The target is an aspartyl-phosphate phosphatase Spo0E family protein from Paenibacillus sp. 481.

Target sequence: MSLVQCSNEDMLLYKMNSLRKQLDRAVHEHQSLSDERVVQISQELDTYVLQFQKSVWSRITKREVLQ

Starting minibinder sequence: PSAEEVKAELARETGASRSNVDLVFNTTREFFRENGVSPNDPEAVGAIALLTIIFFITMPGKEFSEEAIRERLELLKQ

Modelled complex:
């Protein structure tokens, strides 16, 4: 696996784990899923999730091009 | 690892019900097949597992249906 491909997905995993921890803390502290800070963290997390999922998808589907 | 072993591990790691794991995993696998990725490809099971676990980590309160899962998966093509 190339260092570039590993680094990108590793960075996204790091961001997602960091945001998940922030989300857990925010939900615990505010005890409301509708709190604007909880919503903001959740939306940011979803953005990184989509980027990670696209990276995985691109990696597995683009292998066919090399054949 | 077999698909069944992966699904069992995903259920343990995410805390999600096995039926929800099966739904997301199987729908994702069918989506892969429809888009030219063989379900027998050894890397495909791992990729499906990664996509499945991310669904549960980031959307724990979301109601899952095949339709909702497919809508999300279509975004990957963009």
């Amino acid at each position: 696996m190339s260092l570039v491909q590993c680094s990108n997905e590793d960075m996204l995993l790091y961001k997602m784990n960091s945001l998940r921890k922030q989300l857990d803390r925010a939900v615990h502290e505010h005890q409301s899923l509708s709190d604007e800070r909880v919503v903001q963290i959740s939306q940011e997390l979803d953005t990184y999730v989509l980027q990670f999922q696209k990276s995985v998808w691109s990696r597995i589907t683009k292998r066919e091009v090399l054949q | 690892p077999s698909a069944e072993e992966v699904k069992a591990e995903l259920a343990r790691e995410t805390g999600a019900s096995r039926s929800n794991v099966d739904l997301v995993f199987n729908t994702t696998r069918e989506f892969f097949r429809e888009n030219g990725v063989s379900p027998n490809d050894p890397e495909a099971v791992g990729a499906i597992a990664l996509l499945t676990i991310i669904f549960f980590i980031t959307m724990p309160g979301k109601e899952f249906s095949e339709e909702a899962i497919r809508e999300r998966l279509e975004l990957l093509k963009q």

All structures and binding effects described here were predicted by computation, and none was measured.

The first round introduced p.Glu43Gln into helix 3 of the binder, and predicted affinity held steady. Glu43 had formed a salt bridge with the target's Arg63. Neutral glutamine still lay against that arginine and hydrogen-bonded to it, so the charge appeared dispensable. The starting design remained the parent, the best design so far and the basis for the next change.

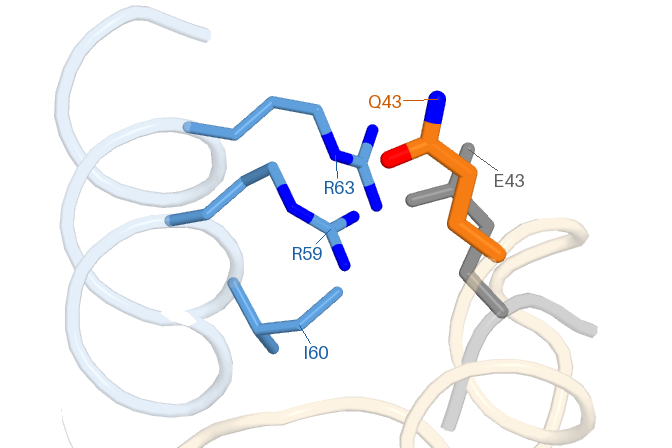
p.Glu43Gln near target Arg59, Ile60 and Arg63, with the old side chain in gray, the new one in orange and target residues in blue. Throughout, dashed lines are the polar contacts of just the one model drawn; the discussion ignores those that don't recur across predictions.

Round 2 tested p.Glu43Gln/p.Arg72Leu, which was predicted to bind worse and was set aside. The variant could not be placed reliably on the target. In the parent, Arg72 of binder helix 4 made a salt bridge with target Asp46 and a hydrogen bond to Gln53, neither of which a leucine side chain can form. Since Gln43 alone had been harmless, losing the arginine was the likely cause.

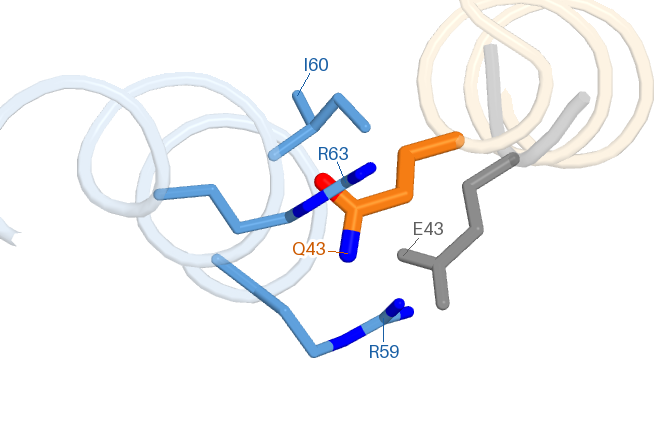
p.Glu43Gln near target Arg59, Ile60 and Arg63, with the variant laid onto the parent's pose.

With p.Thr58Ser, in the loop after binder helix 3, the modelled interface was no better or worse. Threonine had rested against target Leu45 and Val49, whereas serine, a methyl group smaller, only grazed them. That packing seemed to be worth little, and the parent was retained.

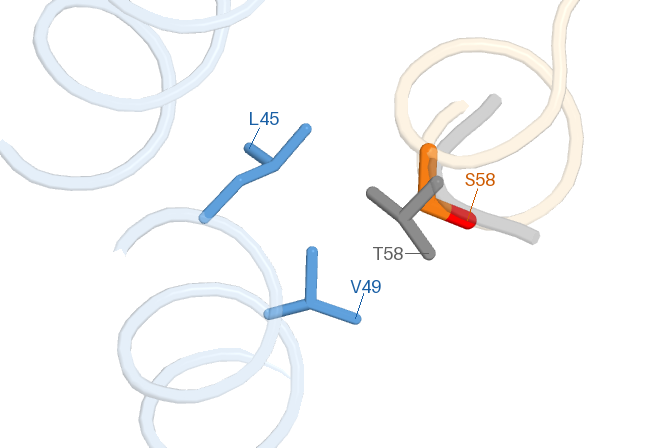
p.Thr58Ser beside target Leu45 and Val49.

Round 4 made the change p.Phe32Leu in binder helix 2, leaving predicted affinity essentially unchanged. Phenylalanine had covered target Trp57 and Ile60. Leucine reached only Trp57, while the binder's Leu50 gained contact with target Val56. The aromatic ring was apparently not required, but the change was not kept.

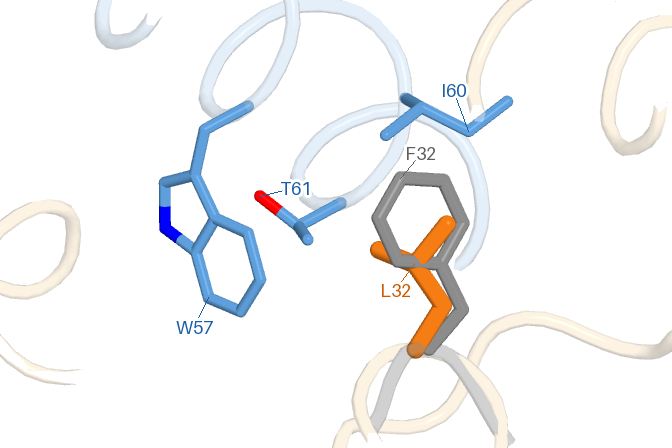
p.Phe32Leu near target Trp57, Ile60 and Thr61, with the old binder laid onto the new pose.

The charge reversal p.Glu43Arg was predicted to bind about as well as the parent, which stayed in place. The salt bridge to target Arg63 disappeared, and the new arginine merely brushed Ile60. This was further evidence that the exchange of charges here mattered little, as is common for salt bridges exposed to water.

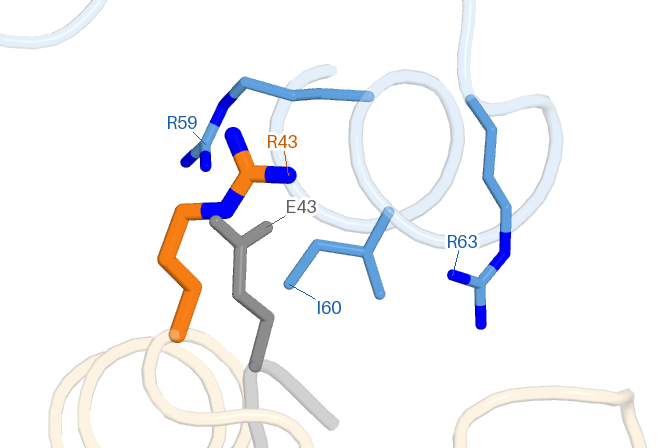
p.Glu43Arg near target Arg59, Ile60 and Arg63.

In round 6, p.Phe32Trp made no appreciable difference to predicted affinity and was not adopted. The larger ring still met target Trp57 and Ile60, but the binder shifted. Its Ile48 gained a backbone hydrogen bond to target Gln53 and contact with Val56 and Trp57. Meanwhile, binder Asn35, Leu51 and Ile54 lost touch with target Trp57, Val56 and Phe52, respectively, so gains and losses may have cancelled.

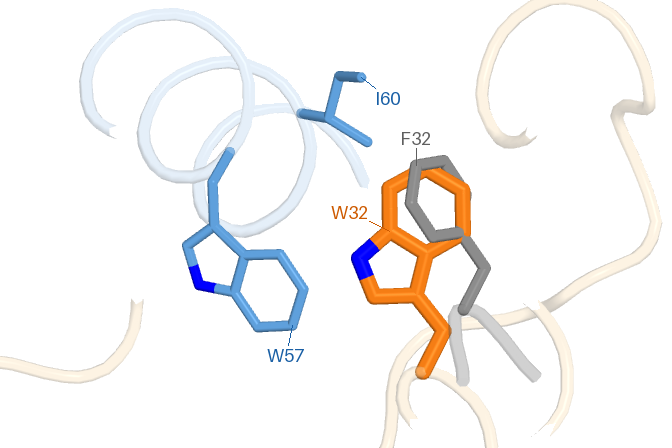
p.Phe32Trp beside target Trp57 and Ile60.

Round 7 brought p.Ile54Leu to binder helix 3, and predicted affinity rose sharply. Both side chains lay against target Met16, Val49, Phe52 and Gln53, a largely hydrophobic patch. Elsewhere, binder Arg72 gained contact with target Leu50, and binder Thr58 left Val49. These small differences did not explain so large a gain. Isoleucine branches at its beta carbon, close to the backbone, so leucine may have suited the helix better or let it settle more comfortably on the target. This variant became the parent.

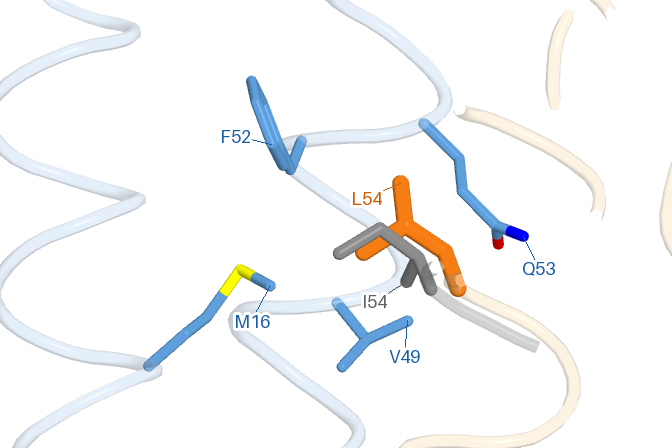
p.Ile54Leu among target Met16, Val49, Phe52 and Gln53.

Under p.Leu54Ile/p.Leu75Lys, the modelled interface deteriorated severely, and the pair was discarded. Ile54 met the same target residues as leucine, but binder Thr58 returned to Val49 and binder Arg72 lost target Leu50. Position 75, in helix 4, only skimmed target Leu50 and Lys54 with either side chain. Undoing the previous change could have accounted for the decline, although the lysine's share was not isolated.

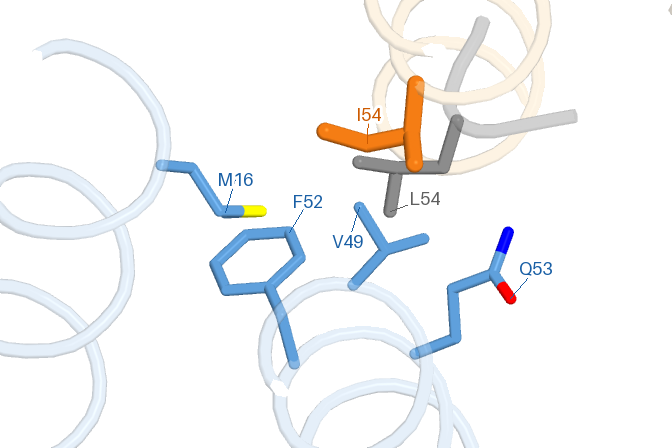
p.Leu54Ile among target Met16, Val49, Phe52 and Gln53.

Round 9 placed p.Lys77Pro at the end of binder helix 4, with no real effect on predicted affinity. Proline leaned on target Trp57, which lysine had scarcely reached. Binder Leu51 also gained a backbone hydrogen bond to target Gln53, and binder Leu75 met target Leu50. Proline disrupts helices, but so near the chain's end it probably had little to disturb. The parent was unchanged.

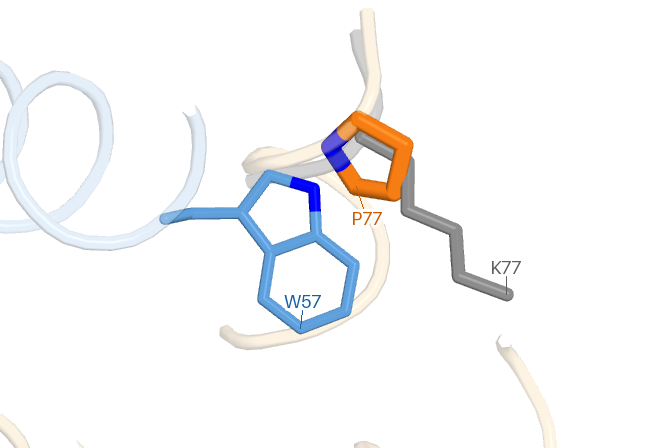
p.Lys77Pro beside target Trp57.

The polar substitution p.Phe32Gln left predicted binding about level and was not carried forward. Glutamine kept contact with target Trp57 but gave up Ile60, and the binder moved. Its Val37 now met both residues, and its Ile48 made a backbone hydrogen bond to target Gln53. In exchange, binder Leu51 lost Val56 and binder Leu54 lost Phe52 and Gln53. The interface seemed able to rearrange around quite different side chains at position 32.

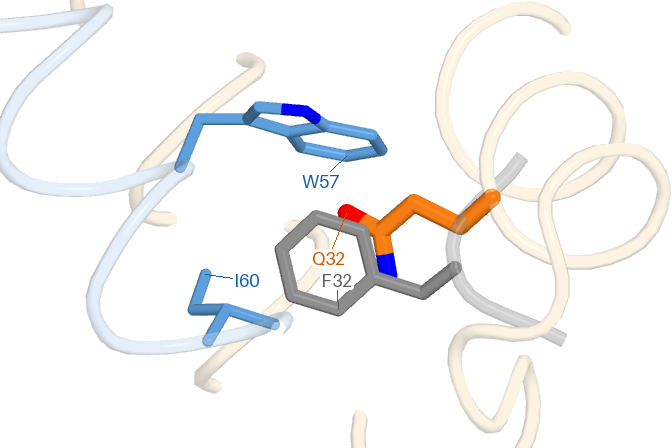
p.Phe32Gln beside target Trp57 and Ile60.

In round 11, p.Leu54Ala was predicted to bind much like the parent, which was retained. Alanine still touched target Phe52 and Gln53 but fell short of Met16 and Val49, while binder Leu51 gained the backbone hydrogen bond to Gln53. Filling the patch was therefore unlikely to be leucine's main advantage over isoleucine. Alanine and leucine both favor helices and lack a beta branch, which offered a more consistent explanation.

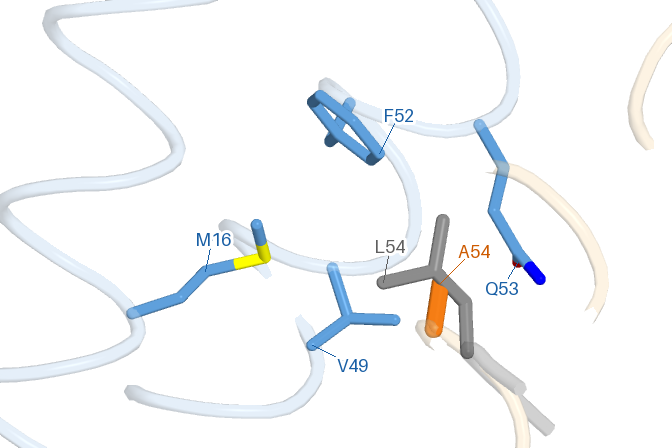
p.Leu54Ala among target Met16, Val49, Phe52 and Gln53.

Predicted affinity fell with p.Phe55Leu, in binder helix 3, and the change was dropped. Neither side chain had more than a glancing contact with target Gln53. Binder Leu51 and Thr58 even gained backbone hydrogen bonds to target Gln53 and Ser42, respectively, and Thr58 came to rest on Asp46. The contacts thus did not explain the loss. The phenylalanine may have supported the binder's own fold.

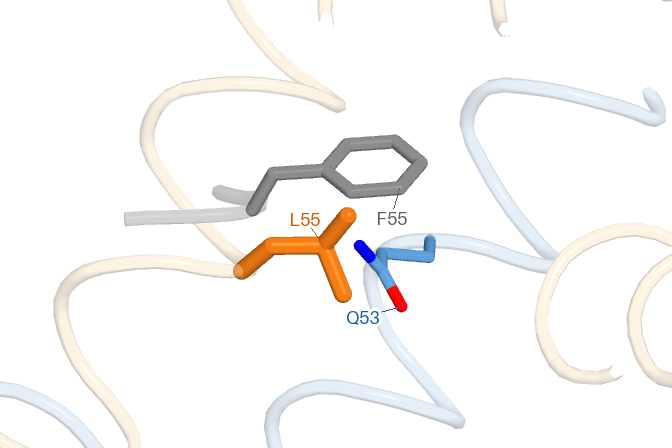
p.Phe55Leu beside target Gln53.

Round 13 returned to p.Thr58Ser, now alongside Leu54, and the modelled interface improved. In this parent, threonine had only hovered near target Arg20, Leu23, Ser42 and Leu45. Serine settled against Leu45 and Asp46, hydrogen-bonded to Asp46 and made a backbone hydrogen bond to Ser42. The neighboring binder Pro60 reached target Leu23 and Leu33, and binder Leu51 gained its backbone bond to Gln53. Removing the methyl group apparently let the loop sit closer. Because the same change had been neutral alongside Ile54, its value seemed to depend on how the preceding helix was seated. This variant became the parent.

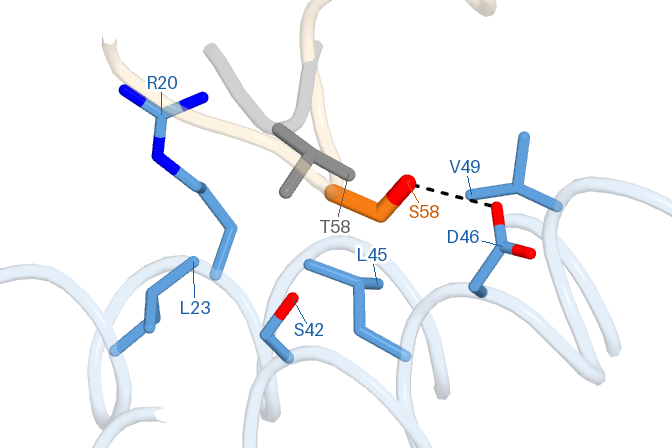
p.Thr58Ser among target Arg20, Leu23, Ser42, Leu45, Asp46 and Val49.

A change in the same loop, p.Pro60Phe, was predicted to bind worse and was not kept. Phenylalanine retained target Leu23 and Leu33 and added Val27, while binder Ala47 and Ser58 gained contact with target Ile60 and Val49, respectively. However, binder Ile57 lost its backbone hydrogen bond to target Arg20, and Ser58 lost both its backbone bond to Ser42 and its contact with Leu45. The compact, rigid proline probably held the loop in a shape that allowed those bonds.

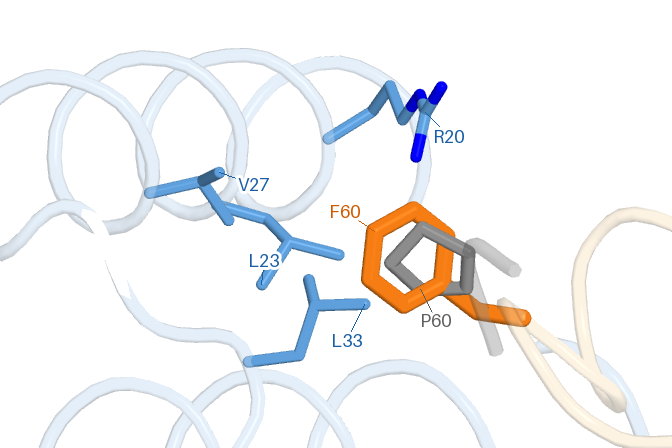
p.Pro60Phe near target Arg20, Leu23, Val27 and Leu33.

Round 15 tested p.Lys77Leu, and predicted affinity fell, so the parent stood. Leucine lay against target Trp57, where lysine had made only faint contact, and nothing else changed notably. The contacts gave no reason for the decline. As with proline, reaching Trp57 from this position brought no benefit.

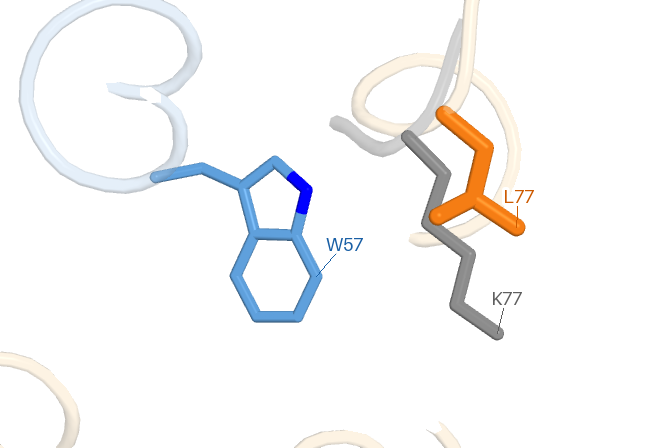
p.Lys77Leu beside target Trp57.

The combination p.Leu54Val/p.Lys77Trp was predicted to bind far worse and was abandoned. No dependable binding arrangement emerged, so nothing could be said about what replaced Leu54's contacts with target Met16, Val49, Phe52 and Gln53, or Lys77's slight contact with Trp57. Valine is beta-branched like isoleucine, and a large hydrophobic residue at 77 had already been unfavorable. Either change, or both, could have been responsible.

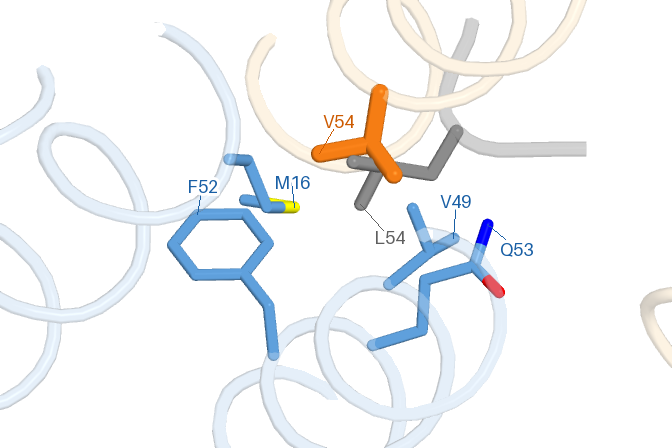
p.Leu54Val among target Met16, Val49, Phe52 and Gln53.

With p.Leu10Ile/p.Glu43Lys in round 17, predicted affinity rose. Position 10, in binder helix 1, made no sustained contact with the target before or after. Lys43 gave up the salt bridge to target Arg63 and only grazed Ile60, while binder Ala47 closed onto Ile60. Helix 3 may have seated slightly differently, or Ile10 may have acted through the binder's fold. Neither change was tested alone, and arginine at 43 had been neutral, so positive charge could not be credited. Both passed into the new parent.

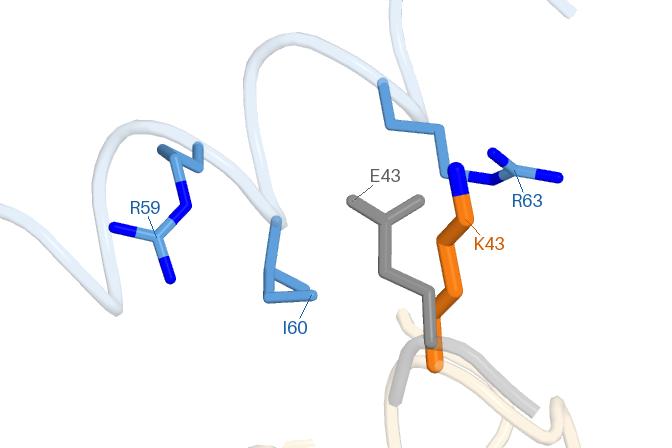
p.Glu43Lys near target Arg59, Ile60 and Arg63.

Round 18 applied p.Lys43Glu/p.Ser58Thr, and the modelled interface deteriorated. Glu43 recovered its salt bridge to target Arg63, and binder Asp41 formed another with it. Thr58, however, lost serine's hydrogen bonds to target Ser42 and Asp46 and its close fit against Leu45, and binder Pro60 came away from Leu23 and Leu33. The loosened loop was a plausible cause, consistent with round 13, though the two effects were not separated. The parent was retained.

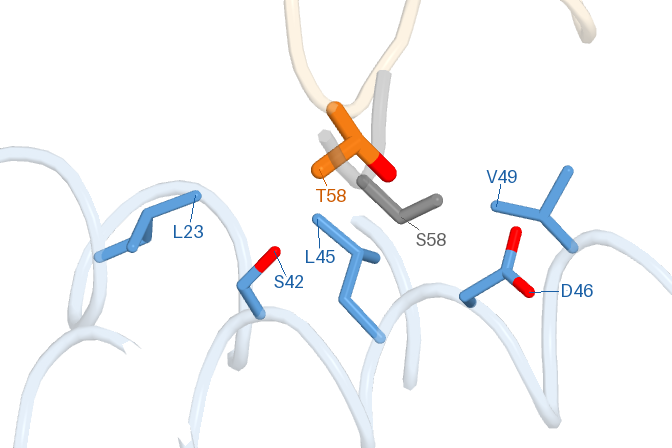
p.Ser58Thr among target Leu23, Ser42, Leu45, Asp46 and Val49.

For p.Val37Ile, in the loop between binder helices 2 and 3, predicted affinity stayed about the same. Valine had touched target Ile60, and the longer isoleucine touched Trp57 instead. One hydrophobic contact seemingly substituted for another, and the change was not kept.

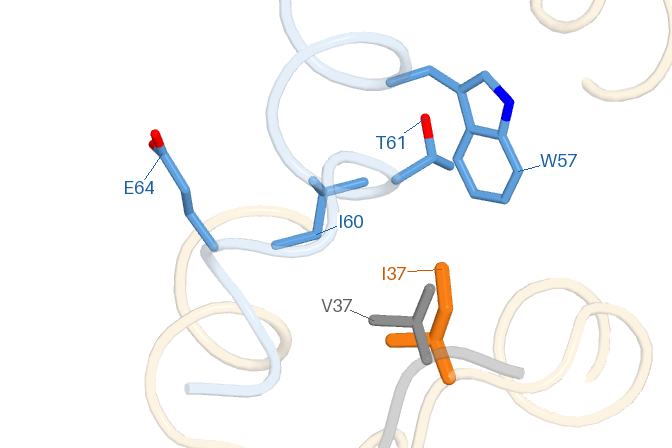
p.Val37Ile near target Trp57, Ile60, Thr61 and Glu64.

The best design overall was the one from round 17, carrying p.Leu10Ile/p.Glu43Lys/p.Ile54Leu/p.Thr58Ser. Its interface was modelled with confidence, and it was predicted to bind far better than the starting design.

Final sequence: PSAEEVKAEIARETGASRSNVDLVFNTTREFFRENGVSPNDPKAVGAIALLTILFFISMPGKEFSEEAIRERLELLKQ

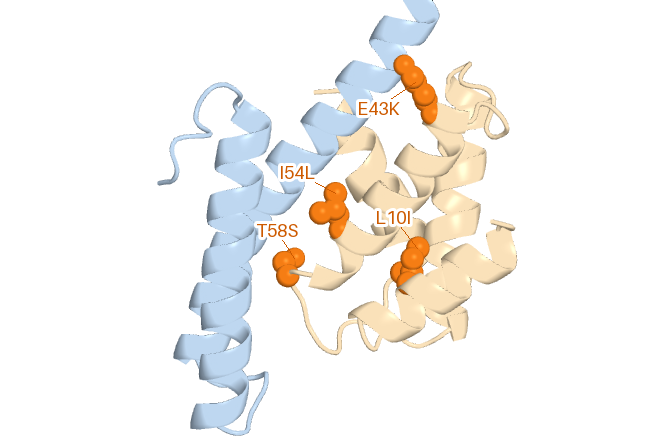
The final complex, with the target in pale blue, the binder in pale orange and side chains that differ from the start as orange spheres.

For this target, the predictions favored a hydrophobic helical face with polar anchors beside it. Binder Leu50, Leu51 and Leu54 together covered target Val49, Phe52, Gln53 and Val56. Position 54 did best with leucine or alanine, neither of them beta-branched. In the following loop, the predictions favored a small serine at 58, bonded to target Ser42 and Asp46, and proline at 60, against Leu23 and Leu33. Arg72 appeared to be needed for target Asp46 and Gln53, and Phe55 was preferable to leucine despite its slight contact.

Target Trp57 and Ile60 were covered by a largely hydrophobic group of binder residues: Phe31, Phe32, Asn35, Val37, Ala47 and Leu76. Within it, positions 32 and 37 tolerated substitution. The predictions gave no reason to preserve a salt bridge to target Arg63. They argued against beta branching at 54, bulk that displaced the loop at 58 or 60, loss of the arginine at 72, and large hydrophobic side chains at 77.